# Redesigning a Minibinder Against a Bacterial YceI-like Protein

## The surface and the starting design

The target is a bacterial lipid/polyisoprenoid-binding YceI-like domain-containing protein. Every structure and every binding effect described here was computed; none was measured.

Target sequence: MKLTIIFLFILVSLSAQEYQVDKAKENLVKFISDAPIESFEGTTNNIDGYLYLTSFDDLTKNQLYFEVDLNTLDTGIGLRNRHMRENYLETEKYRYAFFDGKIIEIKQEKDNEYSVLVEGDMNIHGKTKKLSISGKIINEKDLLRVKTNFDVSLSDYEVEIPKLMFMKINEVIKLELNFYLKRFESN

The binder covers a face built mostly from the target's strands. Tyrosines dominate its middle: Tyr50, Tyr52 and Tyr65, with Tyr96 to one side. Charges surround them, the acidic ones being Asp48, Glu67, Asp69 and Asp100, and the basic ones Lys61, Arg95 and Lys102. Such a surface offers rings to pack against and charges of both signs to pair with.

Starting binder sequence: SPEAVAALIKTDEELEAAKKLKDKYDQLREDAQDAGDDENHEKYKQGFYFLDMVVNFAKDGLAAQ

The two are predicted to dock like this:
Amino acid sequence: MKLTIIFLFILVSLSAQEYQVDKAKENLVKFISDAPIESFEGTTNNIDGYLYLTSFDDLTKNQLYFEVDLNTLDTGIGLRNRHMRENYLETEKYRYAFFDGKIIEIKQEKDNEYSVLVEGDMNIHGKTKKLSISGKIINEKDLLRVKTNFDVSLSDYEVEIPKLMFMKINEVIKLELNFYLKRFESN
Amino acid sequence: SPEAVAALIKTDEELEAAKKLKDKYDQLREDAQDAGDDENHEKYKQGFYFLDMVVNFAKDGLAAQ
């Protein structure tokens, strides 16, 4: 009797939580190019992915994956959007930028707010680079809001910018992400 | 659970087979999205996420040996 009850309690205690991007929310991925003679930004709402985590107090088993559909990037200028897709990112072949990683540090800042450090592999343009990324996770009732800012260098991903374009396109791209996760129920 | 399935992967060859299956589900997911097949897109997306977890937990398991 007692061993059976203890076993069931232990089994339930080991259950992890899966969160997925809430596609119904206003998710935002913004990139910023601030070059010598031109500054522009692009955005998309098409981020998707998951966070698999035992709890915010237990990082022993966790995994995360997030992707952005690069075909949906919008800079407000249709010709620029096409050049980005076709000439720089080659999205017919490399449609998604994606990140596969783990939370390696977490600190509770407030009752509903966590600072996190994530380490993993960023894939852009078919090239993989290891990154460490800092962010915040904010618990807003039934949702988690994720906010992060970080930089990527286009040369790290073999995205070649013609010499004449370096005055208009910065190879260092600033990323600003603000998106939502909801708990996923597998039925 | 993805952890339980990952524990069944004991060799680099088995890991590569799991990666190939993950890649197949990723392609099926993209094809369903492009076709506007929302039901199959959701199924293949969930399969891809599950296999991504399996692959990553299996990498951890093999690295610890």
């Amino acid at each position: 009797m007692k061993l059976t009850i203890i076993f069931l309690f232990i089994l339930v205690s080991l259950s992890a939580q899966e969160y997925q991007v809430d596609k119904a929310k206003e998710n935002l991925v913004k990139f910023i190019s601030d070059a010598p003679i031109e500054s522009f930004e692009g955005t998309t709402n098409n981020i998707d992915g998951y966070l698999y985590l035992t709890s915010f107090d237990d990082l022993t088993k966790n995994q995360l994956y997030f992707e952005v559909d690069l075909n949906t990037l919008d800079t407000g200028i249709g010709l620029r959007n096409r050049h980005m897709r076709e000439n720089y990112l080659e999205t017919e072949k490399y449609r998604y930028a994606f990140f596969d990683g783990k939370i390696i540090e977490i600190k509770q800042e407030k009752d509903n707010e966590y600072s996190v450090l994530v380490e993993g592999d960023m894939n852009i343009h078919g090239k993989t680079k290891k990154l460490s990324i800092s962010g915040k996770i904010i618990n807003e009732k039934d949702l988690l809001r994720v906010k992060t800012n970080f930089d990527v260098s286009l040369s790290d991903y073999e995205v070649e910018i013609p010499k004449l374009m370096f005055m208009k396109i910065n190879e260092v791209i600033k990323l600003e992400l603000n998106f939502y996760l909801k708990r996923f129920e597998s039925n | 659970s993805p952890e339980a399935v990952a524990a069944l992967i004991k060799t680099d060859e088995e890991l590569e087979a799991a990666k190939k299956l993950k890649d197949k589900y990723d392609q099926l997911r993209e094809d369903a999205q492009d076709a506007g097949d929302d039901e199959n897109h959701e199924k293949y997306k969930q399969g891809f996420y599950f296999l991504d977890m399996v692959v990553n937990f299996a990498k951890d398991g093999l690295a610890a040996q």

The binder is a 65-residue chain of three helices. Helix 3 supplies most of the modelled contacts, helix 2 adds charged and polar ones, and the start of helix 1 reaches Tyr52. In each round, replacements were made on the best design so far, called the parent.

## Round 1: E42R + D60F

Both positions lie on the binder's helix 3. Glu42 had no steady contact with the target, whereas Asp60 formed a salt bridge with the target's Lys102. The replacements reversed the charge at 42 and put an aromatic ring at 60.

After E42R + D60F, the binder is predicted to bind much more loosely. The parent was kept. The model gave no trustworthy placement of the variant, so its new contacts cannot be read. One probable factor is that phenylalanine, being uncharged, cannot pair with Lys102.

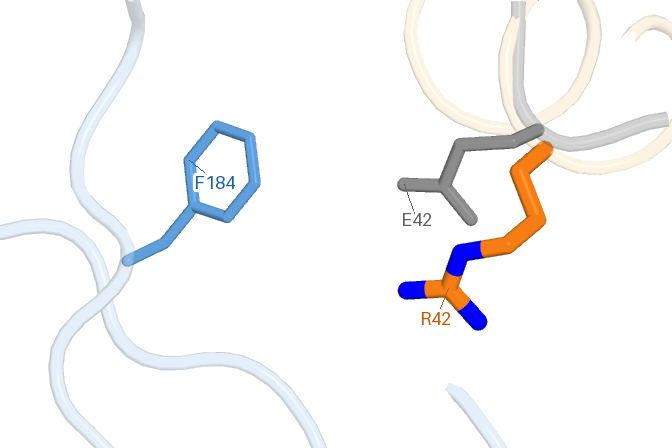
Close-up of E42R laid onto the earlier design's pose, near target residue Phe184; the old side chain is gray, the new one orange and the target blue. These views use one predicted model apiece and draw its polar contacts as dashes; some don't hold up in repeat predictions, and the text doesn't count them.

## Round 2: R29Q + F48K

Arg29, on helix 2, held the target's Glu67 in a salt bridge. Phe48, on helix 3, packed against the target's Tyr65. Here the positive charge was removed from position 29 and one was introduced at 48.

The outcome of R29Q + F48K is a predicted destabilization of the complex with the target, and the parent stayed in place. Lys48 still lay against Tyr65 and gained a salt bridge with Glu67, but Gln29 had no steady contact. The new charge pair apparently did not make up for what was lost, though the two effects cannot be separated.

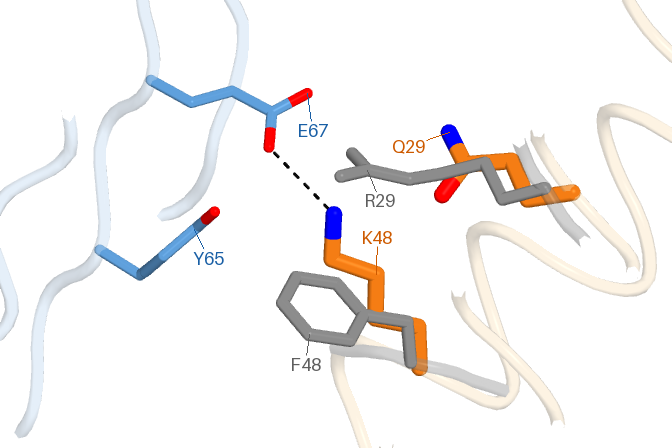
Close-up of F48K and R29Q, with target residues Tyr65 and Glu67.

## Round 3: R29Q + E30Q

These neighbours on helix 2 each carried a salt bridge in the parent: Arg29 with the target's Glu67, and Glu30 with its Arg95. Glutamine is polar and similar in size to glutamate, but it has no charge.

Following R29Q + E30Q, the complex with the target is predicted to be far less stable. The parent was retained. No reliable pose was obtained, so the fate of each side chain is unknown. The likely reason is the loss of charge, since neither glutamine can form the salt bridge its predecessor made.

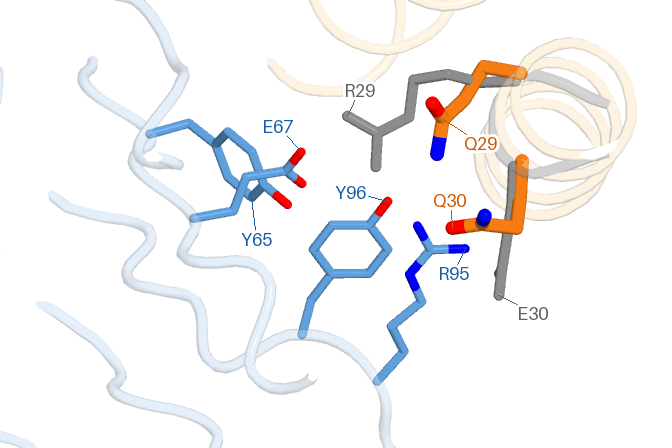
Close-up of E30Q and R29Q laid onto the earlier design's pose, with target residues Tyr65, Glu67, Arg95 and Tyr96.

## Round 4: K45M + M53W

Lys45 and Met53 are both on helix 3. Lys45 formed a salt bridge with the target's Asp48, while Met53 packed among Glu18, Tyr50 and Tyr52. One replacement exchanged a charge for a greasy side chain, and the other exchanged a flexible side chain for a large, rigid one.

If I had to sum up the prediction for K45M + M53W in a word, it would be "worse", and by a wide margin. The parent was unchanged. The variant had no dependable pose. Methionine cannot replace lysine's charge pairing with Asp48, which may explain part of the loss; the share due to tryptophan is unresolved.

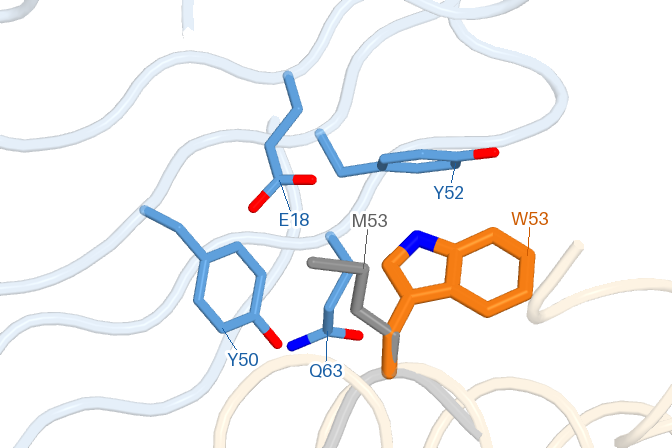
Close-up of M53W laid onto the earlier design's pose, with target residues Glu18, Tyr50, Tyr52 and Gln63.

## Round 5: P2F + D52Y + M53N

Pro2, on helix 1, packed on the target's Tyr52. On helix 3, Asp52 hydrogen-bonded to Tyr50 and packed on it, but sat near the target's Asp100, a like charge. Met53 touched Glu18, Tyr50 and Tyr52.

After P2F + D52Y + M53N, the binder is predicted to bind more loosely, so the parent was kept. Phe2 still packed on Tyr52. Tyr52 of the binder packed on the target's Tyr65 and Asp100 and hydrogen-bonded to Asp100. Asn53 packed on and hydrogen-bonded to Tyr50, but lost Glu18 and Tyr52. The smaller, more polar Asn53 may have cost more packing than the other changes returned.

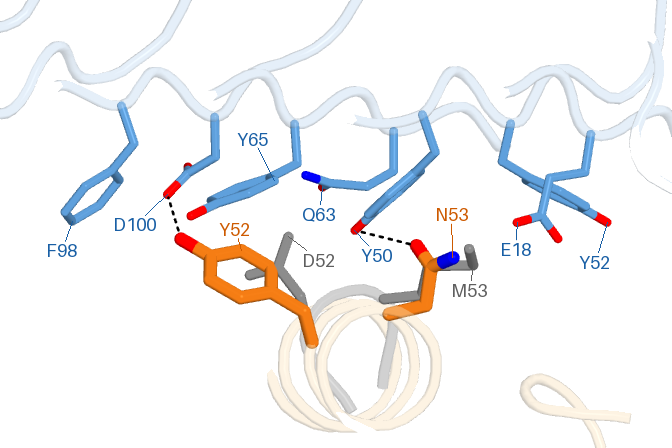
Close-up of D52Y and M53N, with target residues Glu18, Tyr50, Tyr52, Gln63, Tyr65, Phe98 and Asp100.

## Round 6: D34F + F57A

Asp34, on helix 2, formed a salt bridge with the target's Arg95. Phe57, on helix 3, packed broadly over Tyr52, Lys61, Asn62 and Gln63. The first replacement turned a charge into a ring; the second cut a ring down to a methyl group.

The outcome of D34F + F57A is a large predicted destabilization of the complex with the target. The parent remained. With no confident model of the variant, the reason can only be inferred: the Arg95 charge pair was no longer possible, and alanine offers far less surface than phenylalanine.

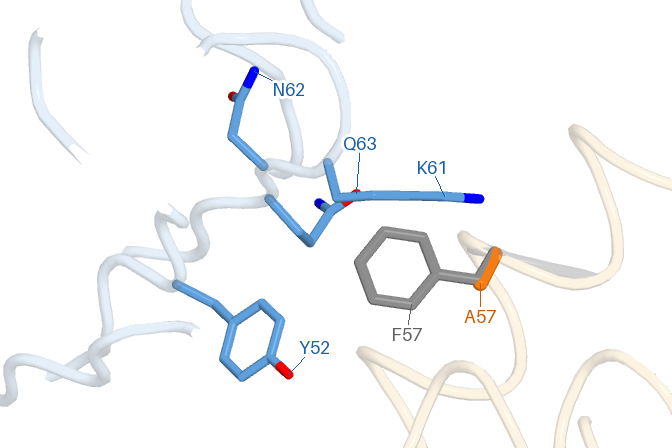
Close-up of F57A laid onto the earlier design's pose, with target residues Tyr52, Lys61, Asn62 and Gln63.

## Round 7: D52E + N56Y

Asp52 was still bonded to the target's Tyr50 and close to Asp100. One turn further along helix 3, Asn56 packed on Gln63 and hydrogen-bonded to Asp100. Glutamate kept the negative charge on a longer side chain, and tyrosine put a bulky ring in place of a compact amide.

Following D52E + N56Y, the complex with the target is predicted to be far less stable, and the parent was not replaced. The pose was too uncertain to show new contacts. Glu52 would still be a negative charge near Asp100, a plausible handicap, but the contacts do not settle the matter.

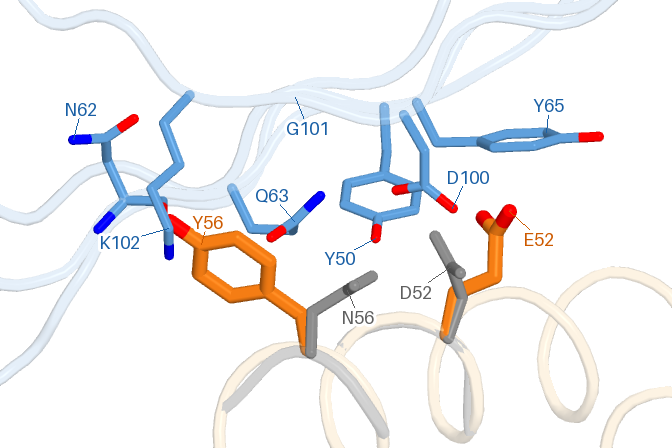
Close-up of D52E and N56Y laid onto the earlier design's pose, with target residues Tyr50, Asn62, Gln63, Tyr65, Asp100, Gly101 and Lys102.

## Round 8: F48T + M53Y + F57L

All three positions are on helix 3. Phe48 packed on the target's Tyr65, Met53 on Glu18, Tyr50 and Tyr52, and Phe57 on Tyr52, Lys61, Asn62 and Gln63.

If I had to sum up the prediction for F48T + M53Y + F57L in a word, it would be "better". This variant became the new parent. Thr48 made no steady contact, and Leu57 kept only Lys61. Tyr53 packed on Tyr50, Tyr52 and Gln63, its side chain hydrogen-bonded to the backbone of Lys61, and its own backbone bonded to Tyr50. Elsewhere, Glu3 shifted from Tyr52 to Ser15 and Ala16, and Asp34 lost Arg95. Tyrosine's mix of ring and hydroxyl probably suits this patch, although the round does not isolate it.

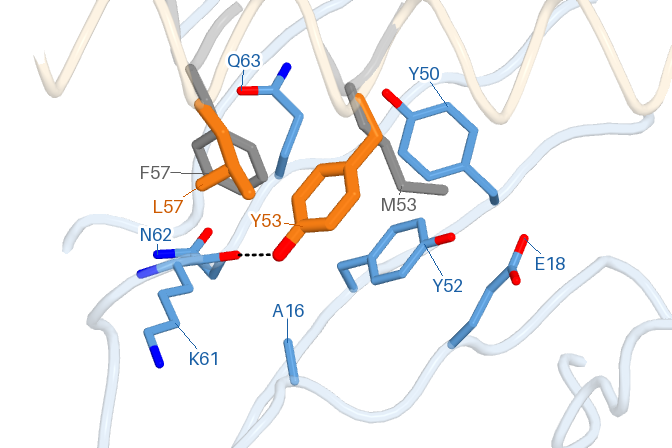
Close-up of M53Y and F57L, with target residues Ala16, Glu18, Tyr50, Tyr52, Lys61, Asn62 and Gln63.

## Round 9: T48F + D52K

In the new parent, Thr48 touched nothing steadily. Asp52 still bonded to and packed on the target's Tyr50, with Asp100 close by. The replacements restored the ring at 48 and reversed the charge at 52.

After T48F + D52K, the binder is predicted to bind more tightly, and this variant was carried forward as the parent. Phe48 packed on Tyr65 again. Lys52 packed on Tyr65 and Asp100 and formed a salt bridge with Asp100. On helix 2, Arg29 and Glu30 now packed on Tyr96, and Gln33 hydrogen-bonded to Asp69. Exchanging a like charge for an opposite one beside Asp100 is a likely contributor, alongside the restored ring.

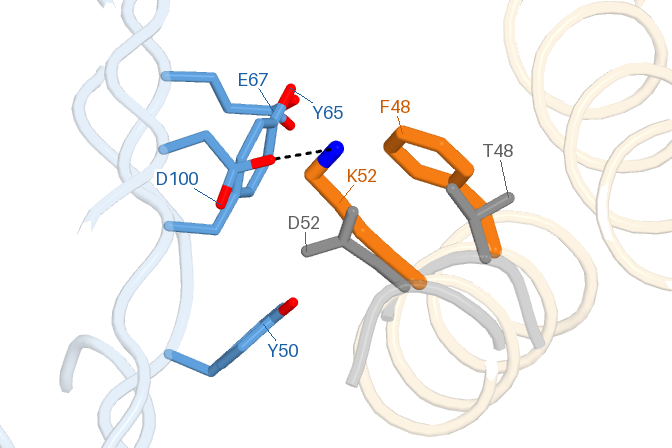
Close-up of D52K and T48F, with target residues Tyr50, Tyr65, Glu67 and Asp100.

## Round 10: P2H + D34G + D60N

Pro2 packed on the target's Tyr52. Asp34 and Asp60 formed salt bridges with Arg95 and Lys102 respectively. Histidine added a polar ring at 2, while the other two replacements removed negative charges.

The outcome of P2H + D34G + D60N is a predicted destabilization of the complex with the target; the parent was retained. His2 packed on Tyr52 and gained a hydrogen bond to it, but Gly34 and Asn60 had no steady contacts. The loss of two salt bridges probably outweighed the gain at position 2.

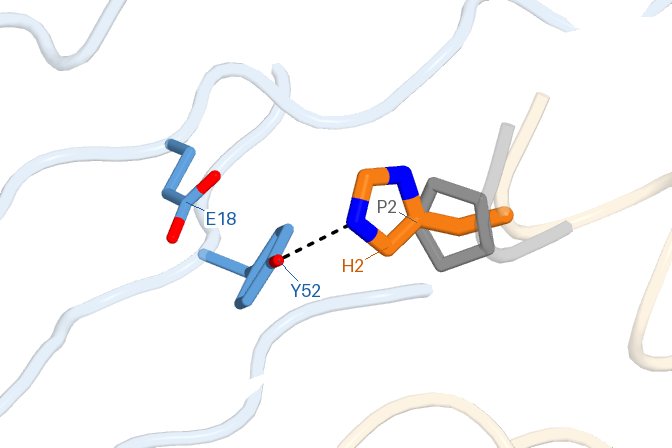
Close-up of P2H, with target residues Glu18 and Tyr52.

## Round 11: R29H + Y53W + L57T

Arg29 paired with the target's Glu67 and packed on Tyr96. Tyr53 packed on Tyr50, Tyr52 and Gln63 and bonded to the backbone of Lys61, while Leu57 packed on Lys61.

Following R29H + Y53W + L57T, the complex with the target is predicted to be far less stable. The parent stood. His29 made only slight contact with Glu67. Trp53 touched Glu18, Tyr50 and Gln63, and its backbone bonded to Gln63, but contact with Tyr52 and the bond to Lys61 were gone. Thr57 hydrogen-bonded to Gln63 instead of packing on Lys61. The weakened charge pairing at 29 is one likely cause among several.

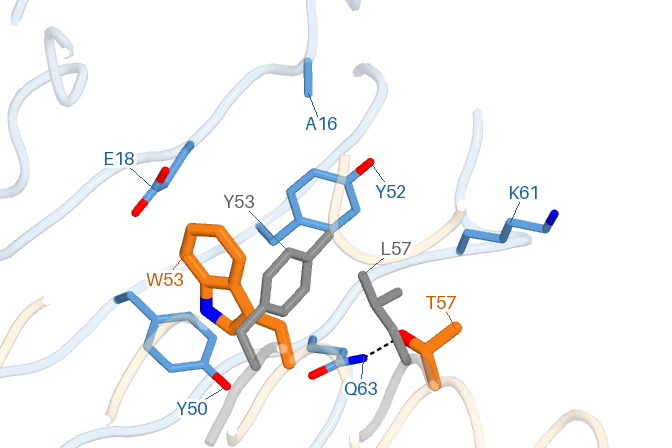
Close-up of Y53W and L57T, with target residues Ala16, Glu18, Tyr50, Tyr52, Lys61 and Gln63.

## Round 12: E3P + Q33E

Glu3, on helix 1, made only light contact with the target's Ser15, Ala16 and Lys61. Gln33, on helix 2, hydrogen-bonded to Asp69 and Tyr96 and packed on Arg95.

If I had to sum up the prediction for E3P + Q33E in a word, it would be "worse", again by a large margin. The parent was kept. Pro3 had no steady contact. Glu33 gained a salt bridge with Arg95 and kept its bond to Tyr96, but its negative charge now lay close to Asp69. That repulsion may have offset the new pairing; the contacts do not fully explain so large a drop.

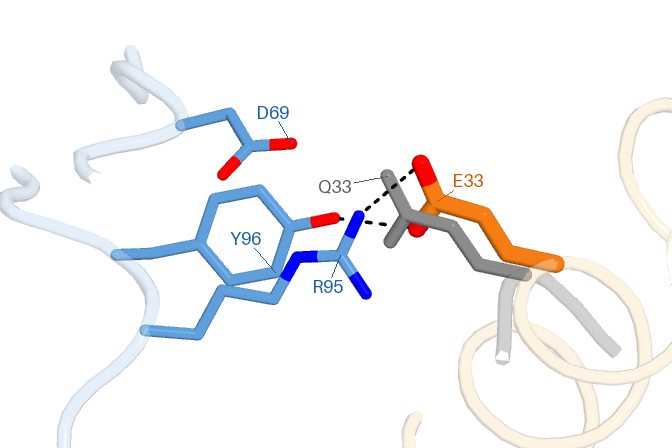
Close-up of Q33E, with target residues Asp69, Arg95 and Tyr96.

## Round 13: Y49W + Y53R

Tyr49, at the centre of helix 3, packed on the target's Gln20, Gly49, Tyr50, Tyr65 and Glu67, and hydrogen-bonded to Glu67 and the backbone of Gly49. Tyr53 held Tyr50, Tyr52, Gln63 and the backbone of Lys61.

After Y49W + Y53R, the binder is predicted to bind much more loosely, and the parent did not change. Trp49 kept most of the packing but lost both hydrogen bonds and the contact with Glu67. Arg53 kept its packing partners and gained a salt bridge with Glu18, yet lost the bond to Lys61. The missing hydrogen bonds probably mattered more than the added charge pair.

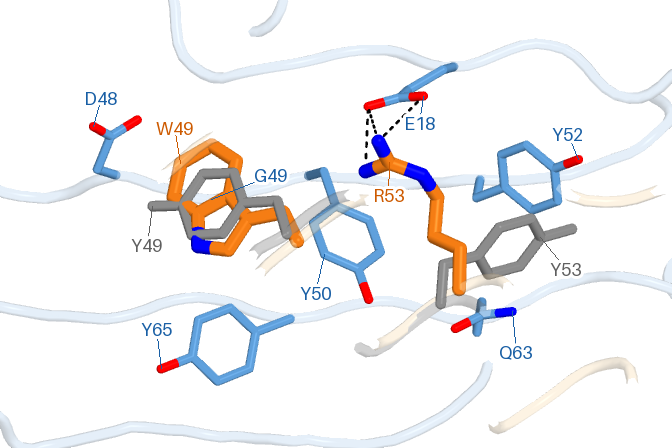
Close-up of Y49W and Y53R, with target residues Glu18, Asp48, Gly49, Tyr50, Tyr52, Gln63 and Tyr65.

## Round 14: Y53W + L57G

Tyr53 had the same contacts as before, and Leu57 packed on the target's Lys61. Tryptophan enlarged the ring at 53, and glycine removed the side chain at 57.

The outcome of Y53W + L57G is a large predicted destabilization of the complex with the target. The parent was retained. Trp53 packed on Tyr52 and Gln63, and its backbone bonded to Gln63, but it lost Tyr50 and the bond to Lys61. Gly57 only grazed Gln63. Lost side-chain contact at both positions is the likely reason.

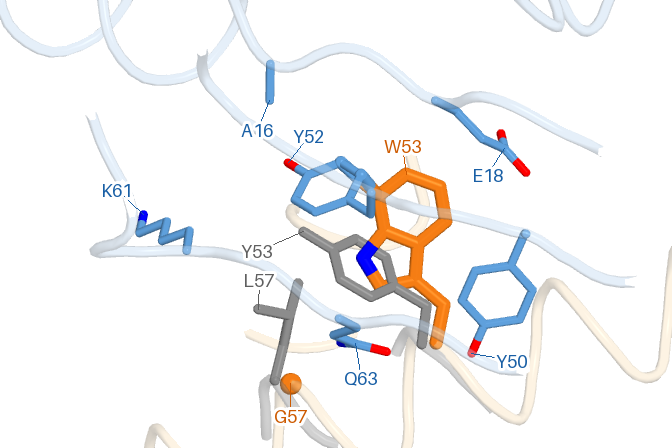
Close-up of Y53W and L57G, with target residues Ala16, Glu18, Tyr50, Tyr52, Lys61 and Gln63.

## Round 15: R29N + F48R

Arg29 paired with the target's Glu67 and packed on Tyr96, while Phe48 packed on Tyr65. The replacements took the positive charge from 29 and placed one at 48.

Following R29N + F48R, the complex with the target is predicted to be far less stable, so the parent was kept. Arg48 formed a salt bridge with Glu67 and a hydrogen bond to Tyr65, but Asn29 had no steady contact. Glu30 also lost Tyr96, and Gln33 lost Asp69. Pairing with Glu67 from position 48 seemingly did not compensate for these losses.

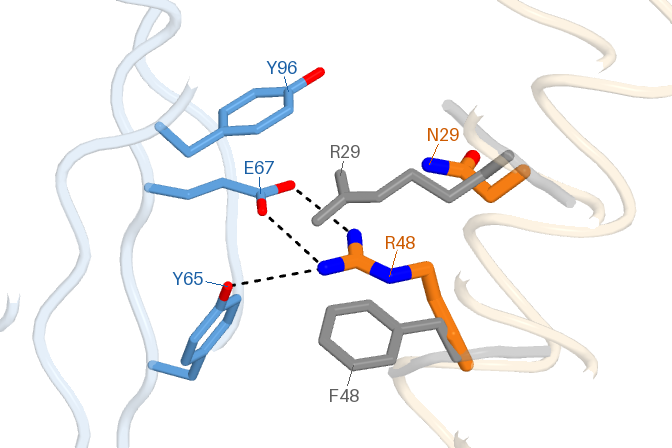
Close-up of F48R and R29N, with target residues Tyr65, Glu67 and Tyr96.

## The final design

The best design was the parent set in round 9. It differs from the start by D52K, M53Y and F57L, and is predicted to bind far more tightly.

Final binder sequence: SPEAVAALIKTDEELEAAKKLKDKYDQLREDAQDAGDDENHEKYKQGFYFLKYVVNLAKDGLAAQ

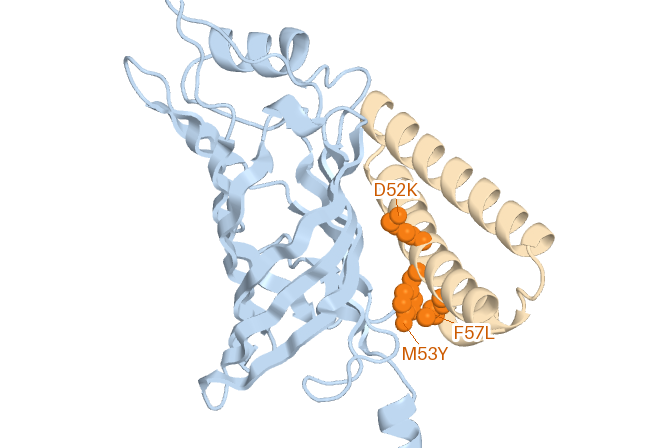
The whole final complex, with the target pale blue, the binder pale orange and the side chains that differ from the start shown as orange spheres.

## What this target wants from a binder

The predictions favor a helix 3 that sets aromatic side chains against the target's tyrosines. Tyrosine at 49 and 53 combined packing with hydrogen bonds; tryptophan at either position appeared only in rounds that fared far worse, always with another replacement. Phenylalanine at 48 suits Tyr65, although threonine there was tolerated in one improved combination. At 57, leucine is favored over the alanine, threonine and glycine tried, again never in isolation.

Around that core, charge should complement the target. The predictions favor lysine at 52 facing Asp100, where aspartate was a like charge, and lysine at 45 facing Asp48. They also favor arginine at 29 for Glu67, since every neutral or weaker substitute there accompanied a loss. Acidic residues at 34 and 60 suit Arg95 and Lys102. Gln33, which is uncharged, can bond to Asp69 without repelling it.

What to avoid, on this evidence, is removing these charge pairs, placing negative charge beside Asp69 or Asp100, and trading Tyr53 for a bulkier ring. Because every round combined replacements, these are leanings for each position, not separate proofs.